The target was the flagellar protein FliT from Idiomarina baltica.

Target sequence: MKEALKQLQTLTQHFEQTVAAEDYAAAELALLQLEKHFTQLPDGWQNDDAIKTELLRVQETLTTYRQALQQAKDTAKDDISRLGKSKKGVKAYTK

Starting minibinder sequence: MSPEERAKAREKIRRALIRVIRLVEVQIRQLKAGGLKGPDDKEILKILKKQLKDAKKDLREVN

The two are predicted to dock like this:
């Protein structure tokens, strides 16, 4: 259980960092890692308050991520490019 | 932005939202598999279901 919690904390922090950095390609990979980890959690994890706390931290970050995706859909072209090419450095520009 | 670039960007946003939905669905399934025995499990489930509903709404609005 301690090893599963430590790995979950690492993956959650990583996902938070990718979202804060607006590195959305990395954020998708972080989501895949989180999904895999949740399917591999040891039996009885539902009795562990610390794992449930991390699950709730993931939800807060997911809300931030969805808001960023919605904003990218609604805003200038450079935001859309940023989602597709997280390291290109394309400047925001709208006429 | 060309129509092709706009469509590609929208598809990337759609893919990201599908990934969000899949994660939340795993979390819901796994929490339920434990029998919802914890004192906060029903509230956690409510939070997860709201996230799922909101992510599905966001996905429908991508055009």
């Amino acid at each position: 259980m301690k090893e599963a919690l430590k790995q979950l904390q690492t993956l959650t922090q990583h996902f938070e960092q990718t979202v804060a950095a607006e590195d959305y390609a990395a954020a998708e990979l972080a989501l895949l890692q989180l999904e895999k980890h949740f399917t591999q959690l040891p039996d009885g994890w539902q009795n562990d308050d610390a794992i449930k706390t991390e699950l709730l931290r993931v939800q807060e970050t997911l809300t931030t991520y969805r808001q960023a995706l919605q904003q990218a859909k609604d805003t200038a072209k450079d935001d859309i490019s940023r989602l597709g090419k997280s390291k290109k450095g394309v400047k925001a520009y709208t006429k | 932005m060309s129509p092709e670039e706009r469509a590609k960007a929208r598809e990337k946003i759609r893919r990201a939202l599908i990934r969000v939905i899949r994660l939340v669905e795993v979390q819901i399934r796994q929490l339920k598999a434990g029998g919802l025995k914890g004192p906060d499990d029903k509230e956690i489930l409510k939070i997860l279901k709201k996230q799922l509903k909101d992510a599905k709404k966001d996905l429908r609005e991508v055009n």

All structures and outcomes reported here were predicted by a structural model and, although plausible, were not verified by experiment.

## Round 1

The starting design, as the first running best, received Ala9Phe + Ala55Gln. Binder Ala9, in the first helix, rested on target Ile80, while Ala55, in the second, grazed target Arg66. Predicted affinity held steady, and the changes were dropped. Phe9 lay against the target's Ala72, Lys73 and Ala76, and Gln55 against Arg66, but losses elsewhere, including binder Gln51's hydrogen bond to Arg66, may have offset these gains.

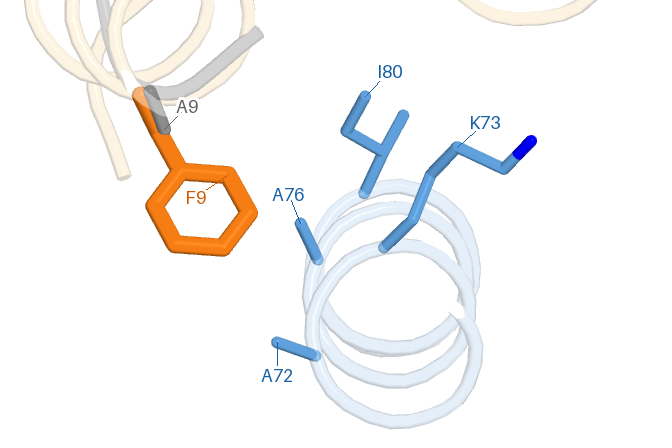
Ala9Phe near Ala72, Lys73, Ala76 and Ile80, with the old side chain gray, the new one orange and target residues blue. The close-ups each come from a single predicted structure, whose polar contacts are dashed; the description keeps to bonds found in a majority of the models.

## Round 2

Gln30Phe + Glu61Leu replaced a binder glutamine that touched target Trp45 and made a backbone hydrogen bond with Gln46, and a glutamate that skimmed target Gln70 and Lys73. The calculation showed no preference. Phe30 reached the target's Phe38, Leu41, Trp45, Gln46 and Ile51, and Leu61 made a backbone hydrogen bond with Lys73. The broader nonpolar contact perhaps only compensated for the hydrogen bond lost at position 30.

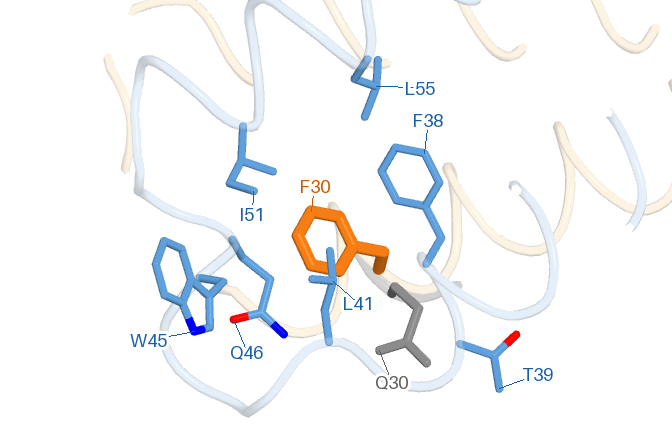
Gln30Phe among target Phe38, Leu41, Trp45, Gln46 and Ile51.

## Round 3

Next came Gln27Lys + Gly34Asn. Binder Gln27 lay against target Phe38 and Leu55 and hydrogen-bonded to Gln59, whereas Gly34 hardly reached target Gln46. Computed binding went down sharply. Lys27 kept the nonpolar neighbors without the hydrogen bond, and Asn34 settled against Gln46. Burying an unpaired charge was a likely cost, although replacing glycine could also have strained the end of the helix.

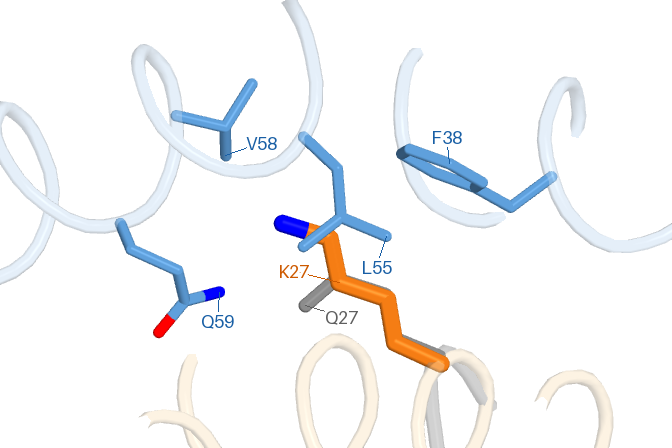
Gln27Lys beside target Phe38, Leu55, Val58 and Gln59.

## Round 4

In Lys12Gln + Ile47Met, the binder's lysine had no lasting partner, and its isoleucine, in the second helix, leaned on target Gln59. The variant performed like the running best in silico. Gln12 remained unengaged, Met47 moved to target Leu56, and binder Leu48 lost touch with target Leu55. Contacts appeared to have been exchanged without net benefit.

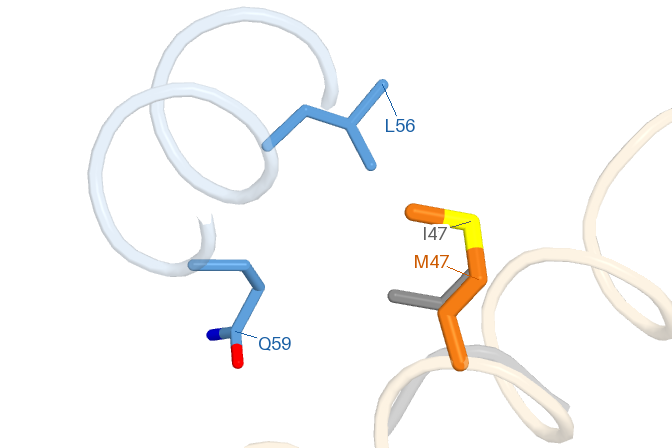
Ile47Met with target Leu56 and Gln59.

## Round 5

Ala16His + Gln27Leu altered the binder alanine lying on target Tyr65 and Leu69, and revisited the glutamine beside target Phe38, Leu55 and Gln59. Neither a rise nor a fall in affinity was predicted. His16 additionally reached target Tyr24 and Glu28 and hydrogen-bonded to Tyr65. Leu27 retained the nonpolar contacts but, like lysine, lacked the bond to Gln59, suggesting that this loss alone did not explain round 3.

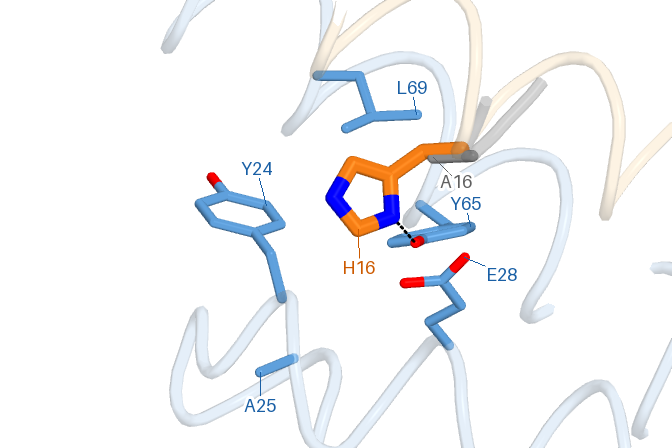
Ala16His near target Tyr24, Glu28, Tyr65 and Leu69.

## Round 6

Leu17Trp + Gln30Ser changed the binder's leucine against target Leu69 and its glutamine next to target Trp45 and Gln46. The pair was predicted to weaken binding. Trp17 extended to target Gln70, while Ser30 kept the earlier contacts and added a hydrogen bond to Trp45. These contacts did not explain the decline, though tryptophan may have fitted awkwardly or serine destabilized its helix.

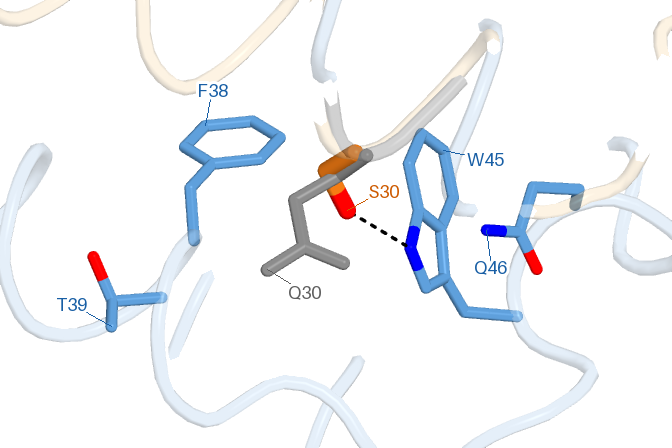
Gln30Ser near target Phe38, Thr39, Trp45 and Gln46.

## Round 7

Two binder alanines, touching target Ile80 and the Tyr65 and Leu69 surface respectively, were enlarged by Ala9Ile + Ala16Glu. Computed binding stayed level. Ile9 shifted to target Ala76. Glu16 kept the alanine's contacts and hydrogen-bonded to Tyr65, but it also approached target Glu28, where repulsion between like charges may have canceled any gain.

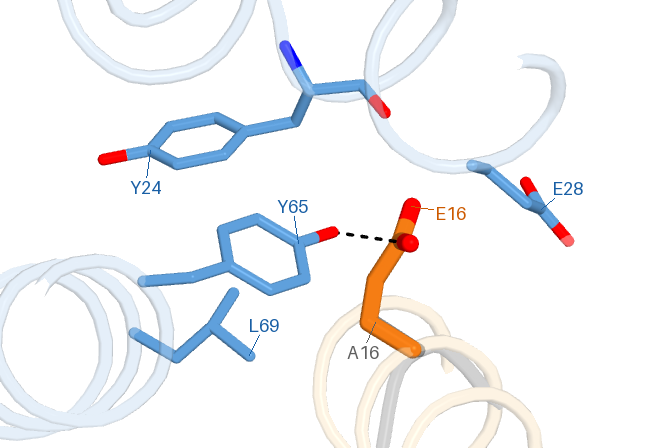
Ala16Glu with target Tyr24, Glu28, Tyr65 and Leu69.

## Round 8

Ala16Glu + Leu48Phe repeated the change facing target Tyr65 and Leu69 and replaced the binder leucine nestled against target Leu55 and Gln59. Again, predicted affinity was essentially unchanged. Glu16 bonded to Tyr65 near target Glu28, which lost its salt bridge with binder Arg15. Phe48 preserved the leucine's contacts, suggesting room for a larger hydrophobic group.

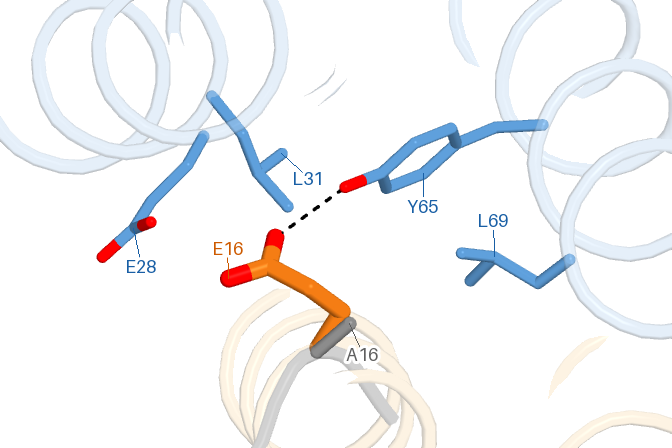
Ala16Glu amid target Glu28, Leu31, Tyr65 and Leu69.

## Round 9

Ile13Val + Leu17Ala shortened two first-helix side chains. Binder Ile13 covered target Leu69, Ala72 and Lys73, and Leu17 also met Leu69. The calculation rated the variant about equal to the running best. Val13 touched Leu69, Lys73 and target Gln70, whereas Ala17 had no persistent partner. Leucine therefore seemed dispensable at position 17, perhaps because valine still covered Leu69.

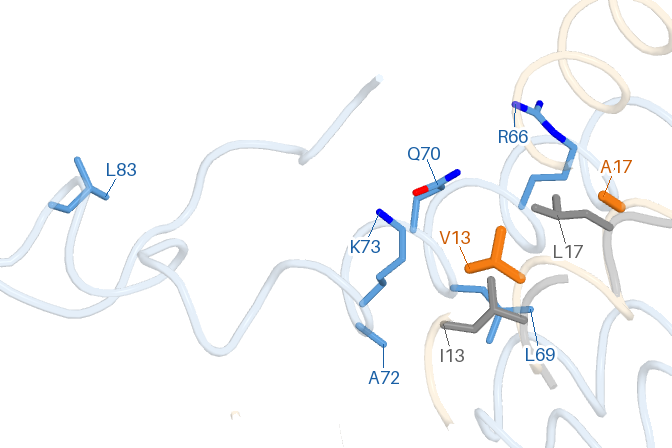
Ile13Val + Leu17Ala facing target Arg66, Leu69, Gln70, Ala72 and Lys73.

## Round 10

With Ile13Ser + Leu23Ile, the binder's contact with target Leu69, Ala72 and Lys73 was changed alongside the leucine seated among target Leu34, Glu35, Phe38 and Leu62. This variant underperformed in silico. Ser13 only brushed Leu69, and Ile23 exchanged Leu62 for target Leu31. Either the lost nonpolar cover at position 13 or the different branching at position 23 could have been responsible.

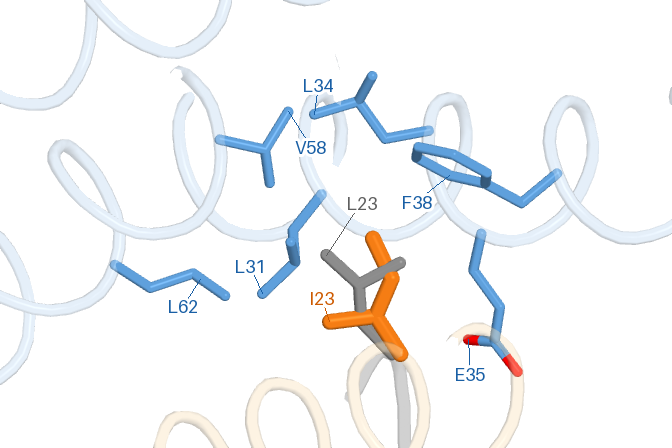
Leu23Ile among target Leu31, Leu34, Glu35, Phe38 and Leu62.

## Round 11

Lys12Met + Ala16Gly involved the binder's unengaged lysine and, one helical turn away, its alanine on target Tyr65 and Leu69. Predicted affinity rose, and the variant became the running best. Met12 packed against target Tyr24, while Gly16 made only glancing contact with target Leu31, Tyr65 and Leu69. Methionine's flexible, nonpolar chain plausibly suited the aromatic ring, which glutamine had not engaged in round 4. Glycine may also have let the helix settle closer, but neither change was tested alone.

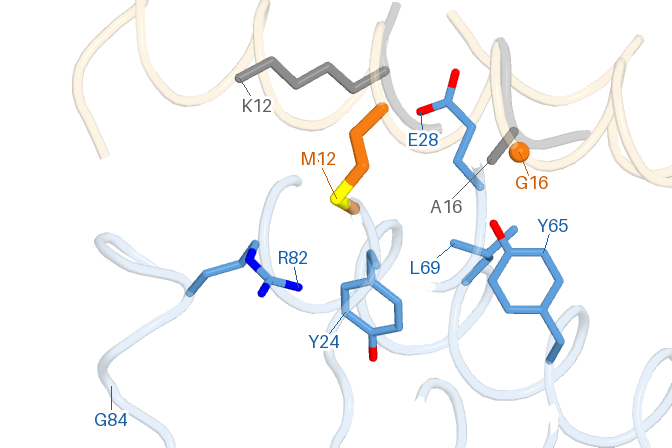
Lys12Met + Ala16Gly near target Tyr24, Glu28, Tyr65 and Leu69.

## Round 12

Gly38Ser + Leu48Lys was applied to the new running best. Binder Gly38, in the loop between the helices, skimmed target Lys52, and Leu48 rested on target Leu55 and Gln59. The calculation strongly disfavored the pair. Ser38 remained peripheral. Lys48 hydrogen-bonded to Gln59 and the Leu55 backbone, while binder Gln27 and Gln51 lost their bonds to the Gln59 side chain. Since phenylalanine had been tolerated here, a buried charge disrupting this network seemed likely, although serine might also have distorted the loop.

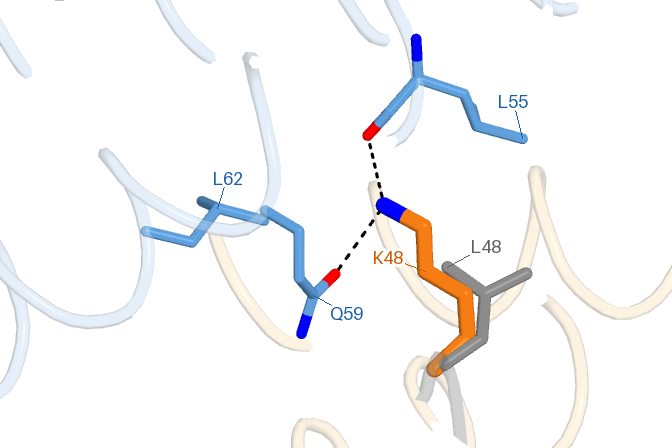
Leu48Lys beside target Leu55, Gln59 and Leu62.

## Round 13

Arg15Tyr + Gln51Tyr introduced aromatic rings into both helices. Binder Arg15 formed a salt bridge with target Glu28, while Gln51 touched target Leu62 and hydrogen-bonded to Gln59, Thr63 and Arg66. Predicted affinity fell steeply. Tyr15 scarcely met Glu28. Tyr51 lay against Leu62, Thr63 and Arg66 but hydrogen-bonded only to the target's backbone. Tyrosine probably could not reproduce the compact donor and acceptor arrangement of the glutamine amide, although the change at position 15 may have contributed.

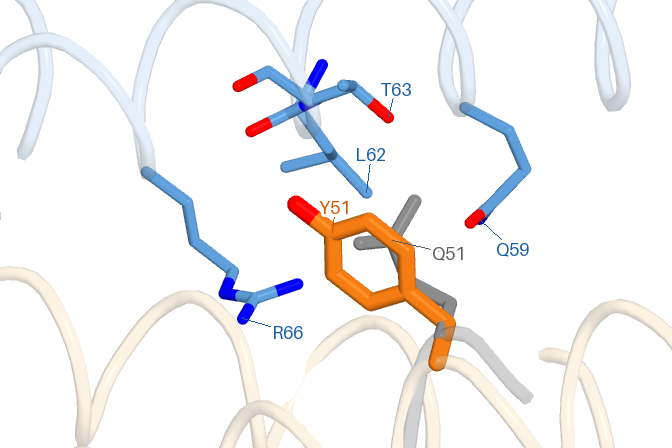
Gln51Tyr with target Gln59, Leu62, Thr63 and Arg66.

## Round 14

Ala9Val + Asp58Glu followed. In the running best, binder Ala9 lightly touched target Ala76, and Asp58, in the second helix, formed a salt bridge with target Arg66. Computed binding went up, and both changes were carried forward. Val9 rested on target Ala72, while Glu58 kept the salt bridge and reached target Gln70, although binder Glu61 lost a salt bridge with target Lys73. Glutamate's extra reach and greater helix propensity may have helped. Larger residues at position 9 had brought no gain in earlier pairs, but a contribution from valine could not be excluded.

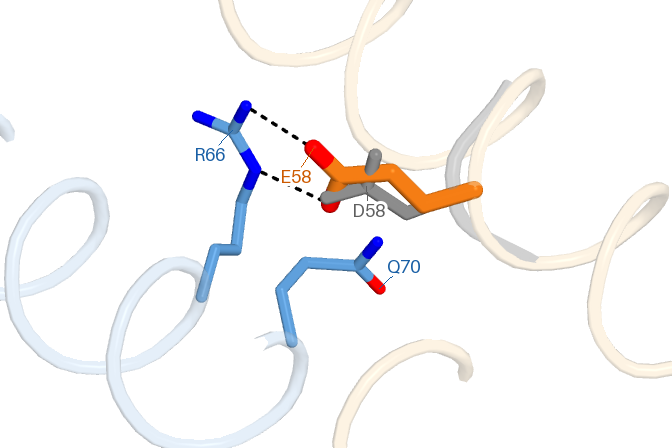
Asp58Glu facing target Arg66 and Gln70.

## Round 15

Arg10Tyr + Ile13Val changed a binder arginine with no stable partner and the isoleucine then touching target Leu69 and Lys73. No appreciable effect on binding was predicted, so the running best stood. Tyr10 lay against Lys73, while Val13 retained only Leu69. The ring seemed to take over the contact that the shorter side chain gave up.

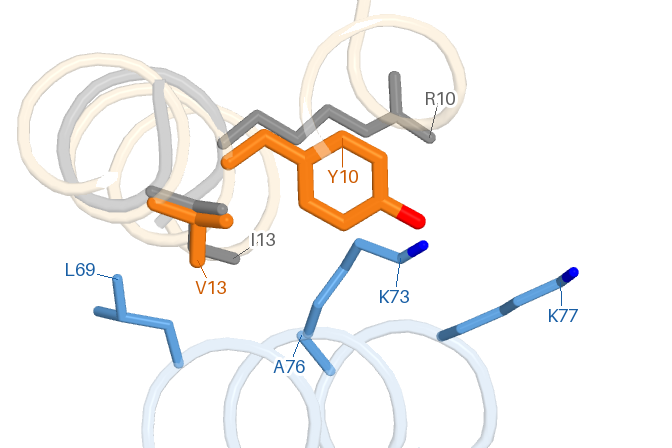
Arg10Tyr + Ile13Val near target Leu69, Lys73, Ala76 and Lys77.

## Round 16

Arg15Lys + Glu61Arg replaced the binder arginine paired with target Glu28 and the glutamate grazing target Lys73. In silico, the variant matched the running best and was not adopted. Lys15 still touched Glu28 but without a salt bridge, and Arg61 made a backbone hydrogen bond with Lys73. As in round 8, the bridge appeared expendable, pointing toward position 51 as the larger cost in round 13.

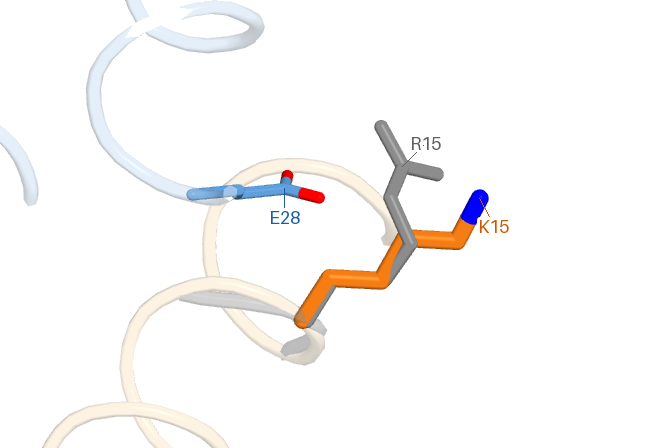
Arg15Lys beside target Glu28.

## The resulting design

The best design overall came from round 14 and carried Ala9Val + Lys12Met + Ala16Gly + Asp58Glu. It outperformed the starting design in silico, and its interface was predicted with confidence.

Final sequence: MSPEERAKVREMIRRGLIRVIRLVEVQIRQLKAGGLKGPDDKEILKILKKQLKDAKKELREVN

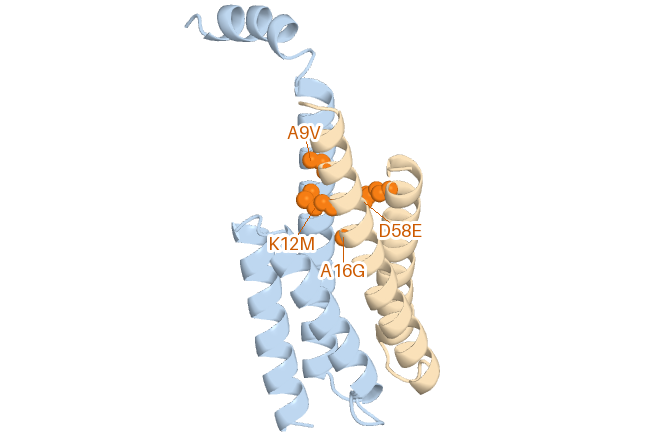
The final complex, with the target pale blue, the binder pale orange and side chains differing from the start as orange spheres.

Because all changes came in pairs, preferences at single positions remained inferences. The predictions favored a nonpolar face on the binder's first helix: methionine at 12 against target Tyr24, isoleucine or valine at 13 against Leu69, and Val20, Leu23 and Val26 along the surface formed by target Leu34, Phe38, Leu62 and Tyr65. Small residues, valine at 9 and glycine at 16, accompanied the gains, whereas bulkier ones added contacts without predicted benefit.

Near target Leu55, the predictions favored uncharged side chains, with glutamine or leucine at binder position 27 and leucine or phenylalanine at 48. They also supported keeping binder Gln51 bonded to target Gln59, Thr63 and Arg66, and an acidic residue, probably best glutamate, at 58 facing Arg66. Binder Arg19, Asp41 and Asp54 formed further salt bridges with target Glu35, Lys52 and Arg66, respectively, but were never varied.

The calculation most strongly disfavored variants with lysine at binder position 27 or 48, or with tyrosines at 15 and 51. It also argued against Ile13Ser + Leu23Ile and Leu17Trp + Gln30Ser. Overall, the predictions favored modest extensions at the edge of the interface that left its nonpolar center and the Gln51 hydrogen bonds intact.